# Changing a minibinder against a cupin domain

The target is a cupin type-2 domain-containing protein from the Terrabacteria group.

Target sequence: MPIEVRRFGVGFRRPEGPPGTHGLTGQVIHSDGRGVVSELAFSRGGAIAPHDNPNTTWFCVIEGGGWVLVGDERRRVAAGEAVLWPAGVTHAAWTDHGEMRAIVVEFAGADDAGPPAILEGAGRRLGPGASARPVRGEGRLAERPVDPDRLDRTSGEPL

Starting binder: RMPGYDILERRADEAFEEYLRYARLARRYPGRARRYRAIADKHWRLYRKAMRLAEEYADEERRRR

Folding the sequences together gives this model.
């Protein structure tokens, strides 16, 4: 079987956020019915504004650093740290004067019960003939509408 | 006229606290969640704007050295 390769990084990311927003670019590397793997890049002042998502997400910082919000708490994060964004919990990520890159992994389905279950459990294998595809409407894991002032992930190029 | 860095930082902190206040109200009162979310998002934007202005002020001060 041929090896499937997808390039990402500089030159493959697209601007995210509403018109006039700077400092945020992103790219979907892979998306299917089980989840989405993407990269986000934050230049100075880039942000994903507060929102929530029905899918459990890991925000894995691979370069630089910035801030995250989960629920009511904010915290600095840096390369080598991964942040759990639980399904249904408000979250955000941003930089002030630094830069940050992250791999973002979103998981489909209700099998994400919590950190111990996620960290220790193997995913449930589907039986023979079962589909791994999500129910209808779960393409990019059914991203919920954001209010009009939330940043879109299609703005900004990396510095 | 334009406040110094410490004033902008205080405005940013105040806006962030107002964001949290209305975000909590949106969760606490589902029947008014859309309204409280809109107010919270306004304060989030004010927080980001204040921090951007604070950074611009700090950059201006560095250029004078």
């Amino acid at each position: 079987m041929p090896i499937e390769v997808r390039r990402f990084g500089v030159g493959f990311r697209r601007p995210e956020g509403p018109p006039g927003t700077h400092g945020l670019t992103g790219q979907v590397i892979h998306s299917d019915g089980r989840g989405v793997v993407s990269e986000l890049a934050f230049s100075r002042g880039g942000a994903i504004a507060p929102h929530d998502n029905p899918n459990t997400t890991w925000f894995c910082v691979i370069e630089g650093g910035g801030w995250v919000l989960v629920g009511d708490e904010r915290r600095r994060v840096a390369a080598g740290e991964a942040v759990l964004w639980p399904a249904g919990v408000t979250h955000a990520a941003w930089t002030d004067h630094g830069e940050m890159r992250a791999i973002v992994v979103e998981f489909a389905g209700a099998d994400d019960a919590g950190p111990p279950a996620i960290l220790e459990g193997a995913g449930r294998r589907l039986g023979p003939g079962a589909s791994a595809r999500p129910v209808r409407g779960e393409g990019r894991l059914a991203e919920r509408p954001v209010d009009p002032d939330r940043l879109d992930r299609t703005s900004g190029e990396p510095l | 006229r334009m406040p110094g860095y410490d004033i902008l930082e205080r405005r940013a902190d105040e806006a962030f606290e107002e964001y949290l206040r209305y975000a909590r109200l949106a969760r606490r009162y589902p029947g008014r969640a859309r309204r409280y979310r809109a107010i919270a998002d306004k304060h989030w934007r004010l927080y980001r704007k204040a921090m951007r202005l604070a950074e611009e002020y700090a950059d201006e001060e560095r250029r004078r050295r």

All structures and binding effects here are computed rather than measured, and may be mistaken.

## Helix 1 and its partners

Problem: The binder's Phe16, in helix 1, rests against the target's strand residues Leu69 and Arg74. Does predicted binding survive F16Y intact?

Solution: No, it weakens, and the candidate has no reliable pose. The added hydroxyl may be hard to accommodate here. The starting design remains the template, the best design so far.

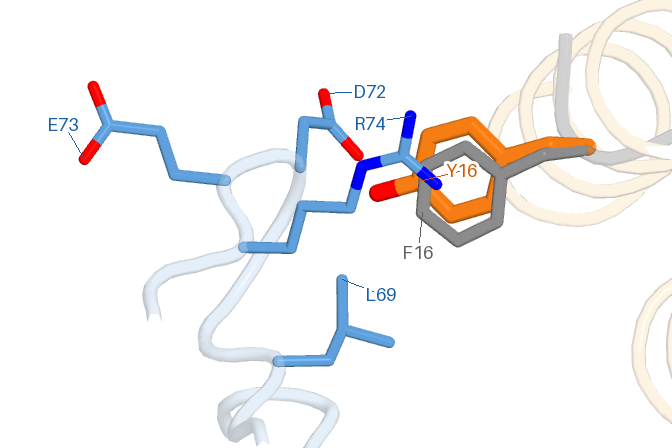
F16Y beside the target's Leu69 and Arg74, with the old side chain gray, the new one orange and target residues blue. Dashes in these pictures mark polar contacts in a single prediction; only those that persist from model to model count as bonds in the text.

Problem: The binder's Tyr19 lies against the target's Pro50 and Leu69. Would a Y19A candidate be expected to bind better or worse than the template?

Solution: Worse, with an uncertain placement. Alanine is probably too small to cover these two nonpolar residues, and Tyr19 stays.

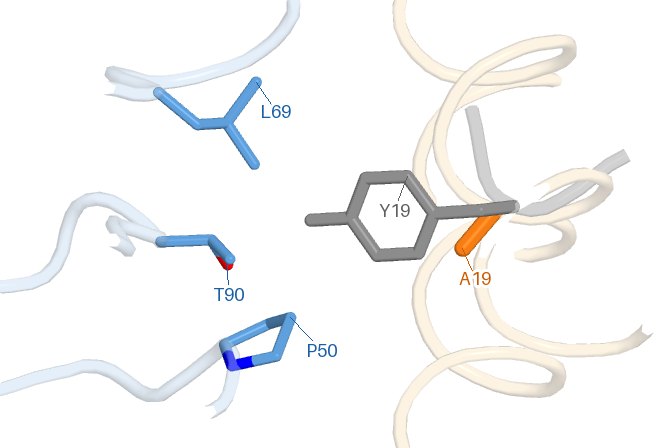
Y19A with the target's Pro50, Leu69 and Thr90.

Problem: The binder's Arg24 forms a salt bridge with Asp72, in a target loop. Is R24E favourable or unfavourable for predicted binding?

Solution: Unfavourable, and no dependable pose emerges. The change likely turns an attraction into repulsion between two acids, so the template keeps its arginine.

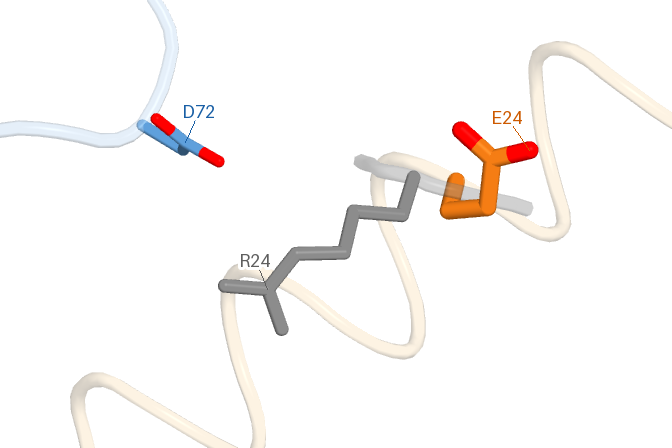
R24E and the target's Asp72.

Problem: The binder's Asp13 pairs its charge with the target's Arg74. Does modelled binding come through D13E intact?

Solution: Yes, and it improves. Glu13 makes the same salt bridge, so the contacts alone do not explain the gain, though a longer side chain may reach Arg74 more comfortably. This candidate becomes the template.

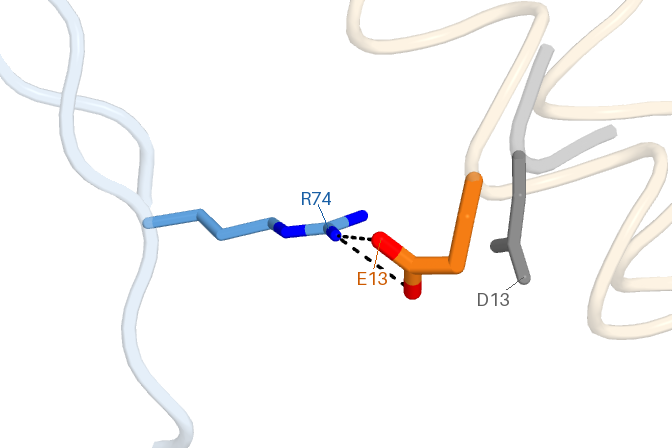
D13E next to the target's Arg74.

## Outer positions on the two helices

Problem: In the template, Asp59 of helix 2 hydrogen-bonds to the target's loop residue His97. Would D59S make predicted binding better or worse?

Solution: Neither; it is about the same. Ser59 has no lasting contact with the target, which suggests that this hydrogen bond is worth little. The change is not kept.

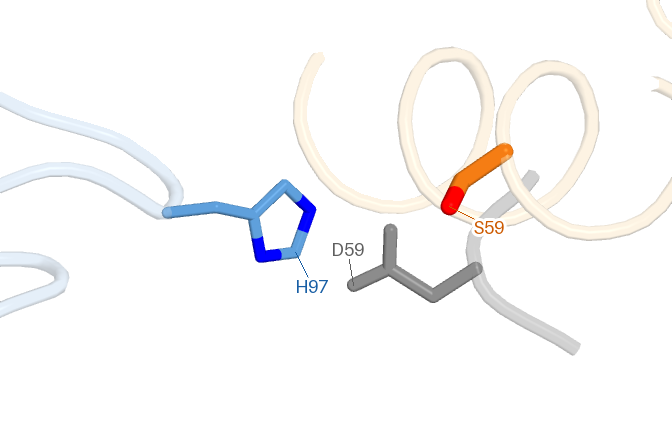
D59S with the target's His97.

Problem: The binder's Leu25, in helix 1, makes no consistent contact with the target. Is L25R favourable or unfavourable for computed binding?

Solution: Neither; it looks neutral. Arg25 also stays clear of the target, which probably explains why the added charge matters so little. The template is unchanged.

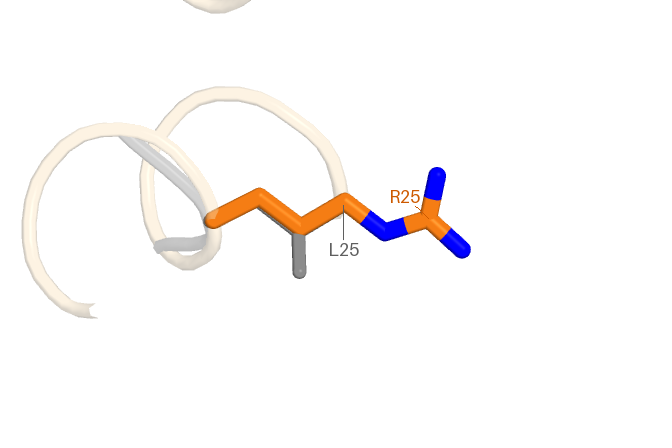
L25R, with the old binder overlaid on the new pose and no target residue near enough to draw.

## The face against Leu69, Asp72 and Trp94

Problem: The binder's Phe16 still sits on the target's Leu69 and Arg74. Does predicted binding withstand F16D?

Solution: No, it weakens sharply, and the pose is unreliable. An acid might seem a natural partner for Arg74, but aspartate gives up the broad ring surface and may leave a charge poorly solvated beside Leu69. The candidate is dropped.

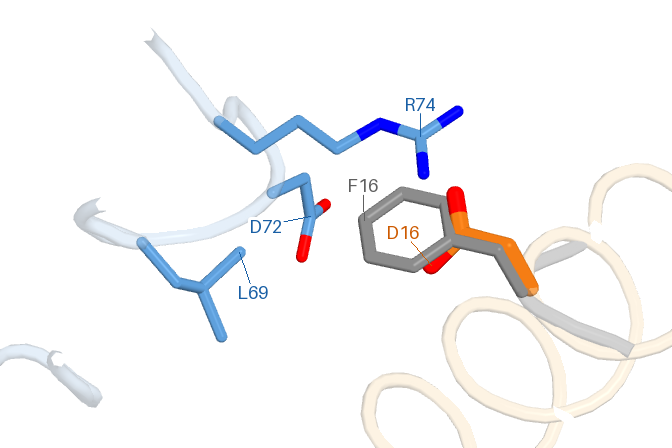
F16D overlaid on the earlier design's pose, near the target's Leu69, Asp72 and Arg74.

Problem: The binder's Trp44, in helix 2, nestles against the target's Pro50, Ala92 and Trp94. Would a W44Y candidate be expected to bind better or worse than the template?

Solution: Much worse, with no trustworthy placement. Tyrosine is aromatic too, but its single ring probably cannot fill this nonpolar patch as the larger indole does. Trp44 stays.

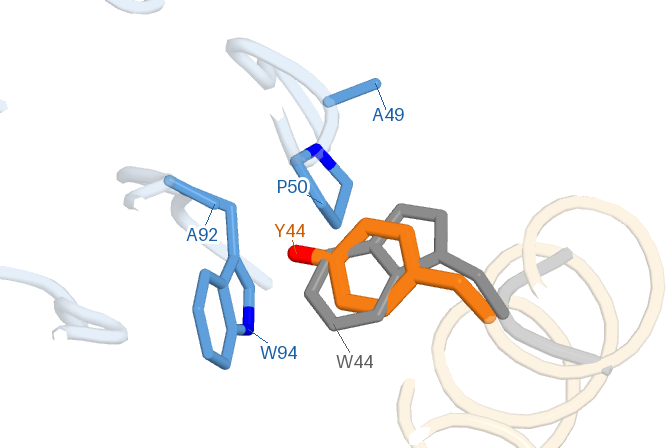
W44Y overlaid on the earlier design's pose, with the target's Ala49, Pro50, Ala92 and Trp94.

Problem: The binder's Phe16 contacts the target's Leu69 and Arg74, while its Asp59 hydrogen-bonds to His97. Are F16Y and D59F together favourable or unfavourable for predicted binding?

Solution: Strongly unfavourable, and the pose is in doubt. F16Y hurt the starting design and may do so again, while a bulky Phe59 could add a cost that serine did not. This candidate cannot separate the two, and neither is kept.

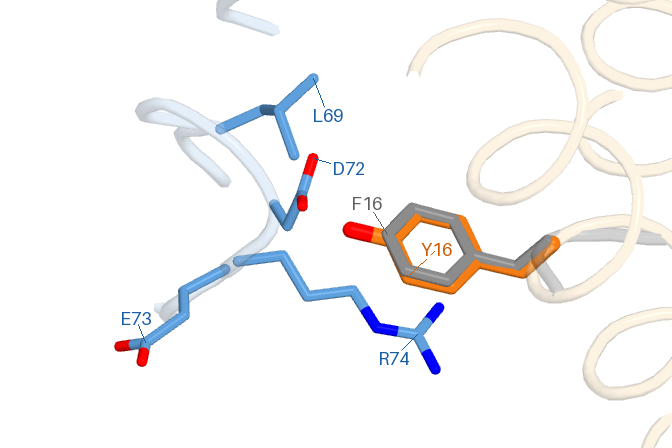
F16Y overlaid on the earlier design's pose, beside the target's Leu69, Asp72 and Arg74.

Problem: The binder's Leu20 leans on the target's Asp72. Does modelled binding survive L20G intact?

Solution: No, it weakens. Gly20 only grazes Asp72, and although the binder's Phe16 now reaches Asp72 and its Trp44 reaches Ala49, these contacts do not compensate. Glycine removes packing surface and may also loosen the helix, so Leu20 is retained.

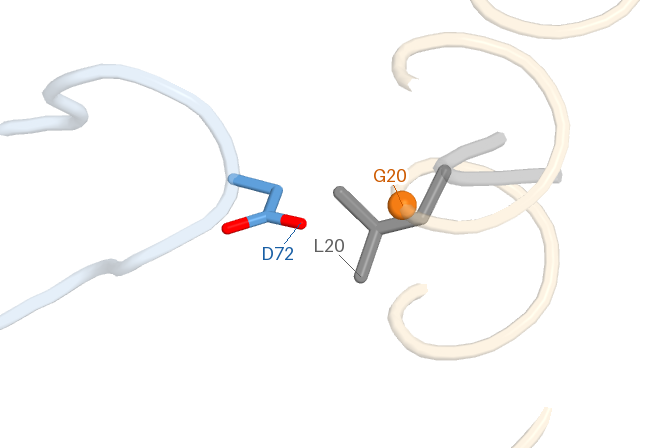
L20G beside the target's Asp72.

Problem: The binder's Phe16 lies on the target's Leu69 and Arg74, and its Glu55, in helix 2, just brushes Asp96 and His97. Would F16E with E55R make predicted binding better or worse?

Solution: Far worse, and the candidate finds no convincing pose. The result resembles F16D, making the acid at position 16 a plausible cause, but the effect of E55R cannot be read from this pair. The template stands.

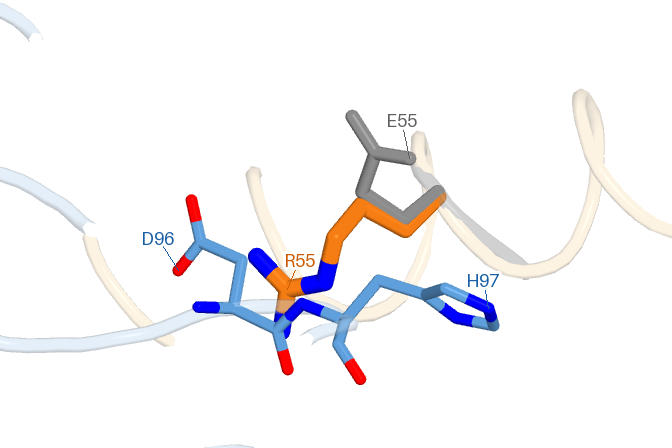
E55R overlaid on the earlier design's pose, near the target's Asp96 and His97.

Problem: F16L puts an aliphatic side chain where the binder's Phe16 meets the target's Leu69 and Arg74. Is it favourable or unfavourable for computed binding?

Solution: Very unfavourable, with an uncertain pose. Being hydrophobic is evidently not enough. A flat ring probably lies along Arg74 in a way that branched leucine cannot, and the change is discarded.

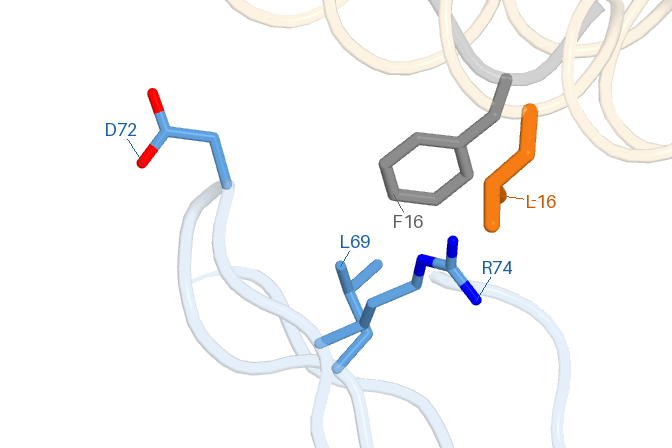
F16L with the target's Leu69, Asp72 and Arg74.

Problem: F16Y is now made alone on the template carrying Glu13, where Phe16 touches the target's Leu69 and Arg74. Does predicted binding stay intact?

Solution: No, it weakens. Tyr16 holds on to Arg74 but loses Leu69, while the binder's Glu55 gains a hydrogen bond to His97. Keeping a ring may explain why tyrosine costs less than leucine or aspartate, although its hydroxyl seems a poor fit. Phe16 stays.

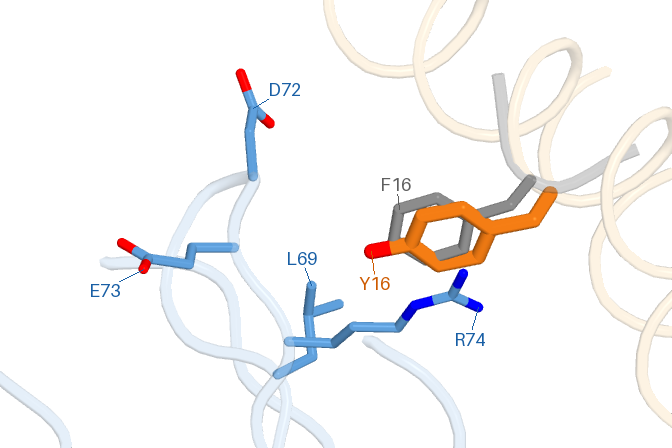
F16Y among the target's Leu69, Asp72, Glu73 and Arg74.

Problem: The binder's Tyr47 hydrogen-bonds to the target's Arg74 and rests on Trp94. Its neighbour Arg48 also rests on Trp94, forms a salt bridge with Asp96, and hydrogen-bonds to the backbone of Gly45 and Thr95. Would a candidate with Y47I and R48Y be expected to bind better or worse?

Solution: Worse. Ile47 hardly reaches Trp94. Tyr48 lies against the target's His22, Gly45 and Ala47, hydrogen-bonding to His22 and the Gly45 backbone. The binder's Phe16 also picks up Glu73, and its Trp44 picks up Ala47 and Ala49. These gains apparently do not replace the lost hold on Arg74 and the Trp94 to Asp96 stretch, though the blame cannot be divided. Both changes are set aside.

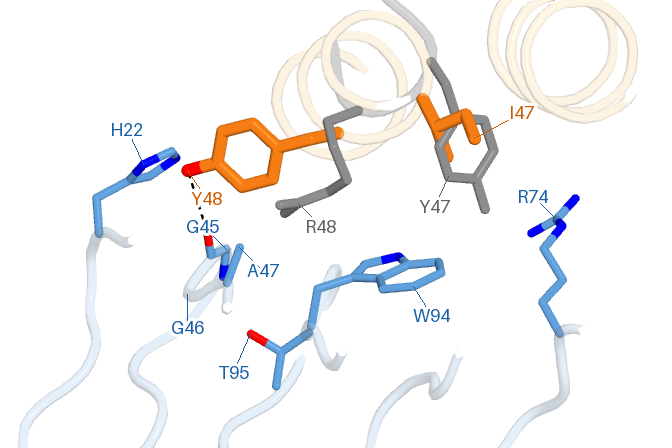
R48Y and Y47I with the target's His22, Gly45, Ala47, Arg74, Trp94 and Thr95.

Problem: The binder's Phe16 and Tyr19 both contact the target's Leu69, and they touch Arg74 and Pro50 respectively. Are F16H and Y19S together favourable or unfavourable for predicted binding?

Solution: Highly unfavourable, with no reliable placement. Two smaller, polar side chains probably leave the nonpolar surface poorly covered, though neither change is tested alone. The template is unchanged.

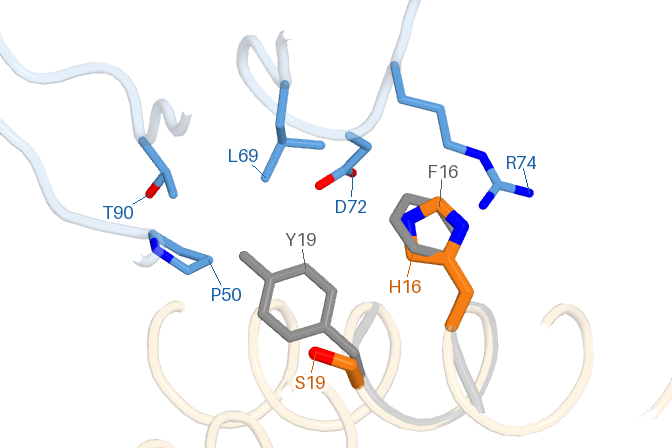
F16H and Y19S overlaid on the earlier design's pose, with the target's Pro50, Leu69 and Arg74.

## Charged residues along the target's loops

Problem: The binder's Glu55 makes only glancing contact with the target's Asp96 and His97. Does modelled binding survive E55R alone?

Solution: Yes, and it improves. Arg55 settles against the target's Arg44 despite their like charges. The binder's Tyr5 gains a hydrogen bond to His97, Tyr47 gains one to Trp94, and Trp44 reaches Ala49, while Phe16 loses Leu69. Removing an acid near Asp96 may help, as may the shifted fit, but the contacts give no single explanation. This candidate becomes the template, and it suggests that F16E caused the earlier pair's loss.

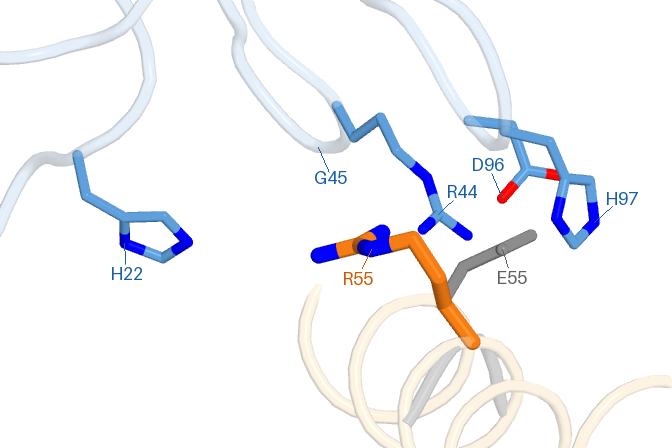
E55R, with the old binder overlaid on the new pose, near the target's Arg44, Asp96 and His97.

Problem: The binder's Tyr47 now rests on and hydrogen-bonds to the target's Trp94, and its Arg62 sits near the similarly charged Arg44. Would Y47E with R62E make predicted binding better or worse?

Solution: Better. Glu62 has no persistent target contact, and Glu47 lies near the negative Asp96. The binder's Arg48 regains its salt bridge to Asp96 while losing its bond to the Gly45 backbone, and Met51 and Arg55 both close onto Asp96. Less repulsion from Arg44 and a closer fit around Asp96 may outweigh the new pairing of acids. Neither change can take the credit alone, and both enter the template.

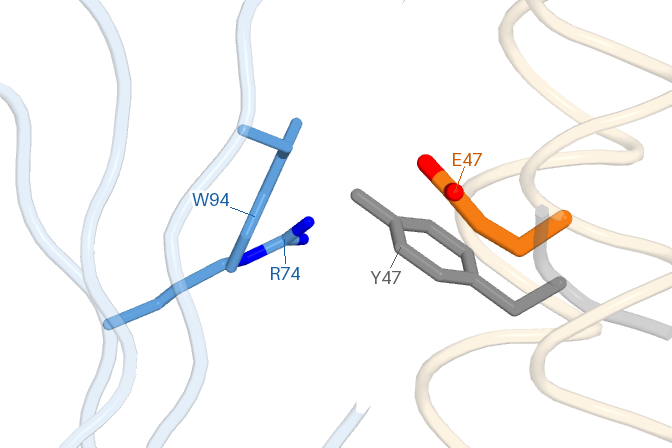
Y47E with the target's Arg74 and Trp94.

Problem: The binder's Arg27, in helix 1, forms a salt bridge with the target's Asp72. Is R27K favourable or unfavourable for computed binding?

Solution: Neither; it looks neutral. Lys27 makes no steady contact, so this bridge seems dispensable, perhaps because Arg24 also pairs with Asp72. The template keeps Arg27.

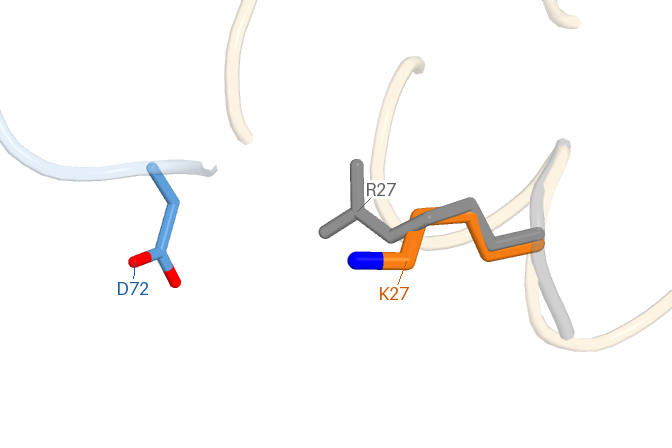
R27K and the target's Asp72.

## What the target wants from a binder

The best design carries D13E, E55R, Y47E and R62E. It is predicted to bind far better than the start, and its modelled interface is well defined.

Final binder: RMPGYDILERRAEEAFEEYLRYARLARRYPGRARRYRAIADKHWRLERKAMRLAREYADEEERRR

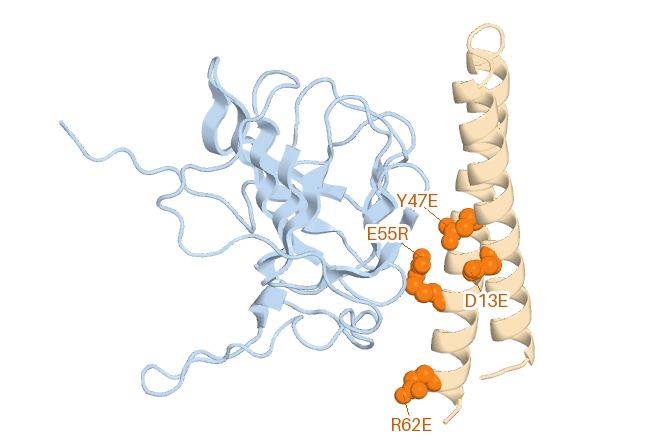
The final complex, with the target pale blue, the binder pale orange and side chains that differ from the start as orange spheres.

The predictions favour a core of large aromatic side chains on the binder: Phe16 against the target's Arg74, Tyr19 over Pro50 and Leu69, and Trp44 against Ala49, Pro50 and Trp94. They disfavour shrinking these residues, placing an acid at position 16, or even making the modest exchanges F16Y and W44Y.

At the target's Asp72, they favour the packing of Leu20 and the positive charge of Arg24, and argue against glycine at 20 or glutamate at 24. Position 27 tolerates lysine, and position 25 tolerates arginine. Glutamate is preferred to aspartate at 13, although its bridge to Arg74 is not among the final contacts.

Along the target's Trp94 to His97 stretch, the favoured design uses Arg48 for packing, a backbone hydrogen bond and a salt bridge, supported by Met51, Arg55 and Tyr5. Near the target's Arg44, it has Asp59 in a salt bridge and no longer has Arg62, though the glutamates at 47 and 62 are supported only as a pair. Like charges near these loops can be tolerated, so the predictions favour judging each one by the fit around it while preserving the aromatic core.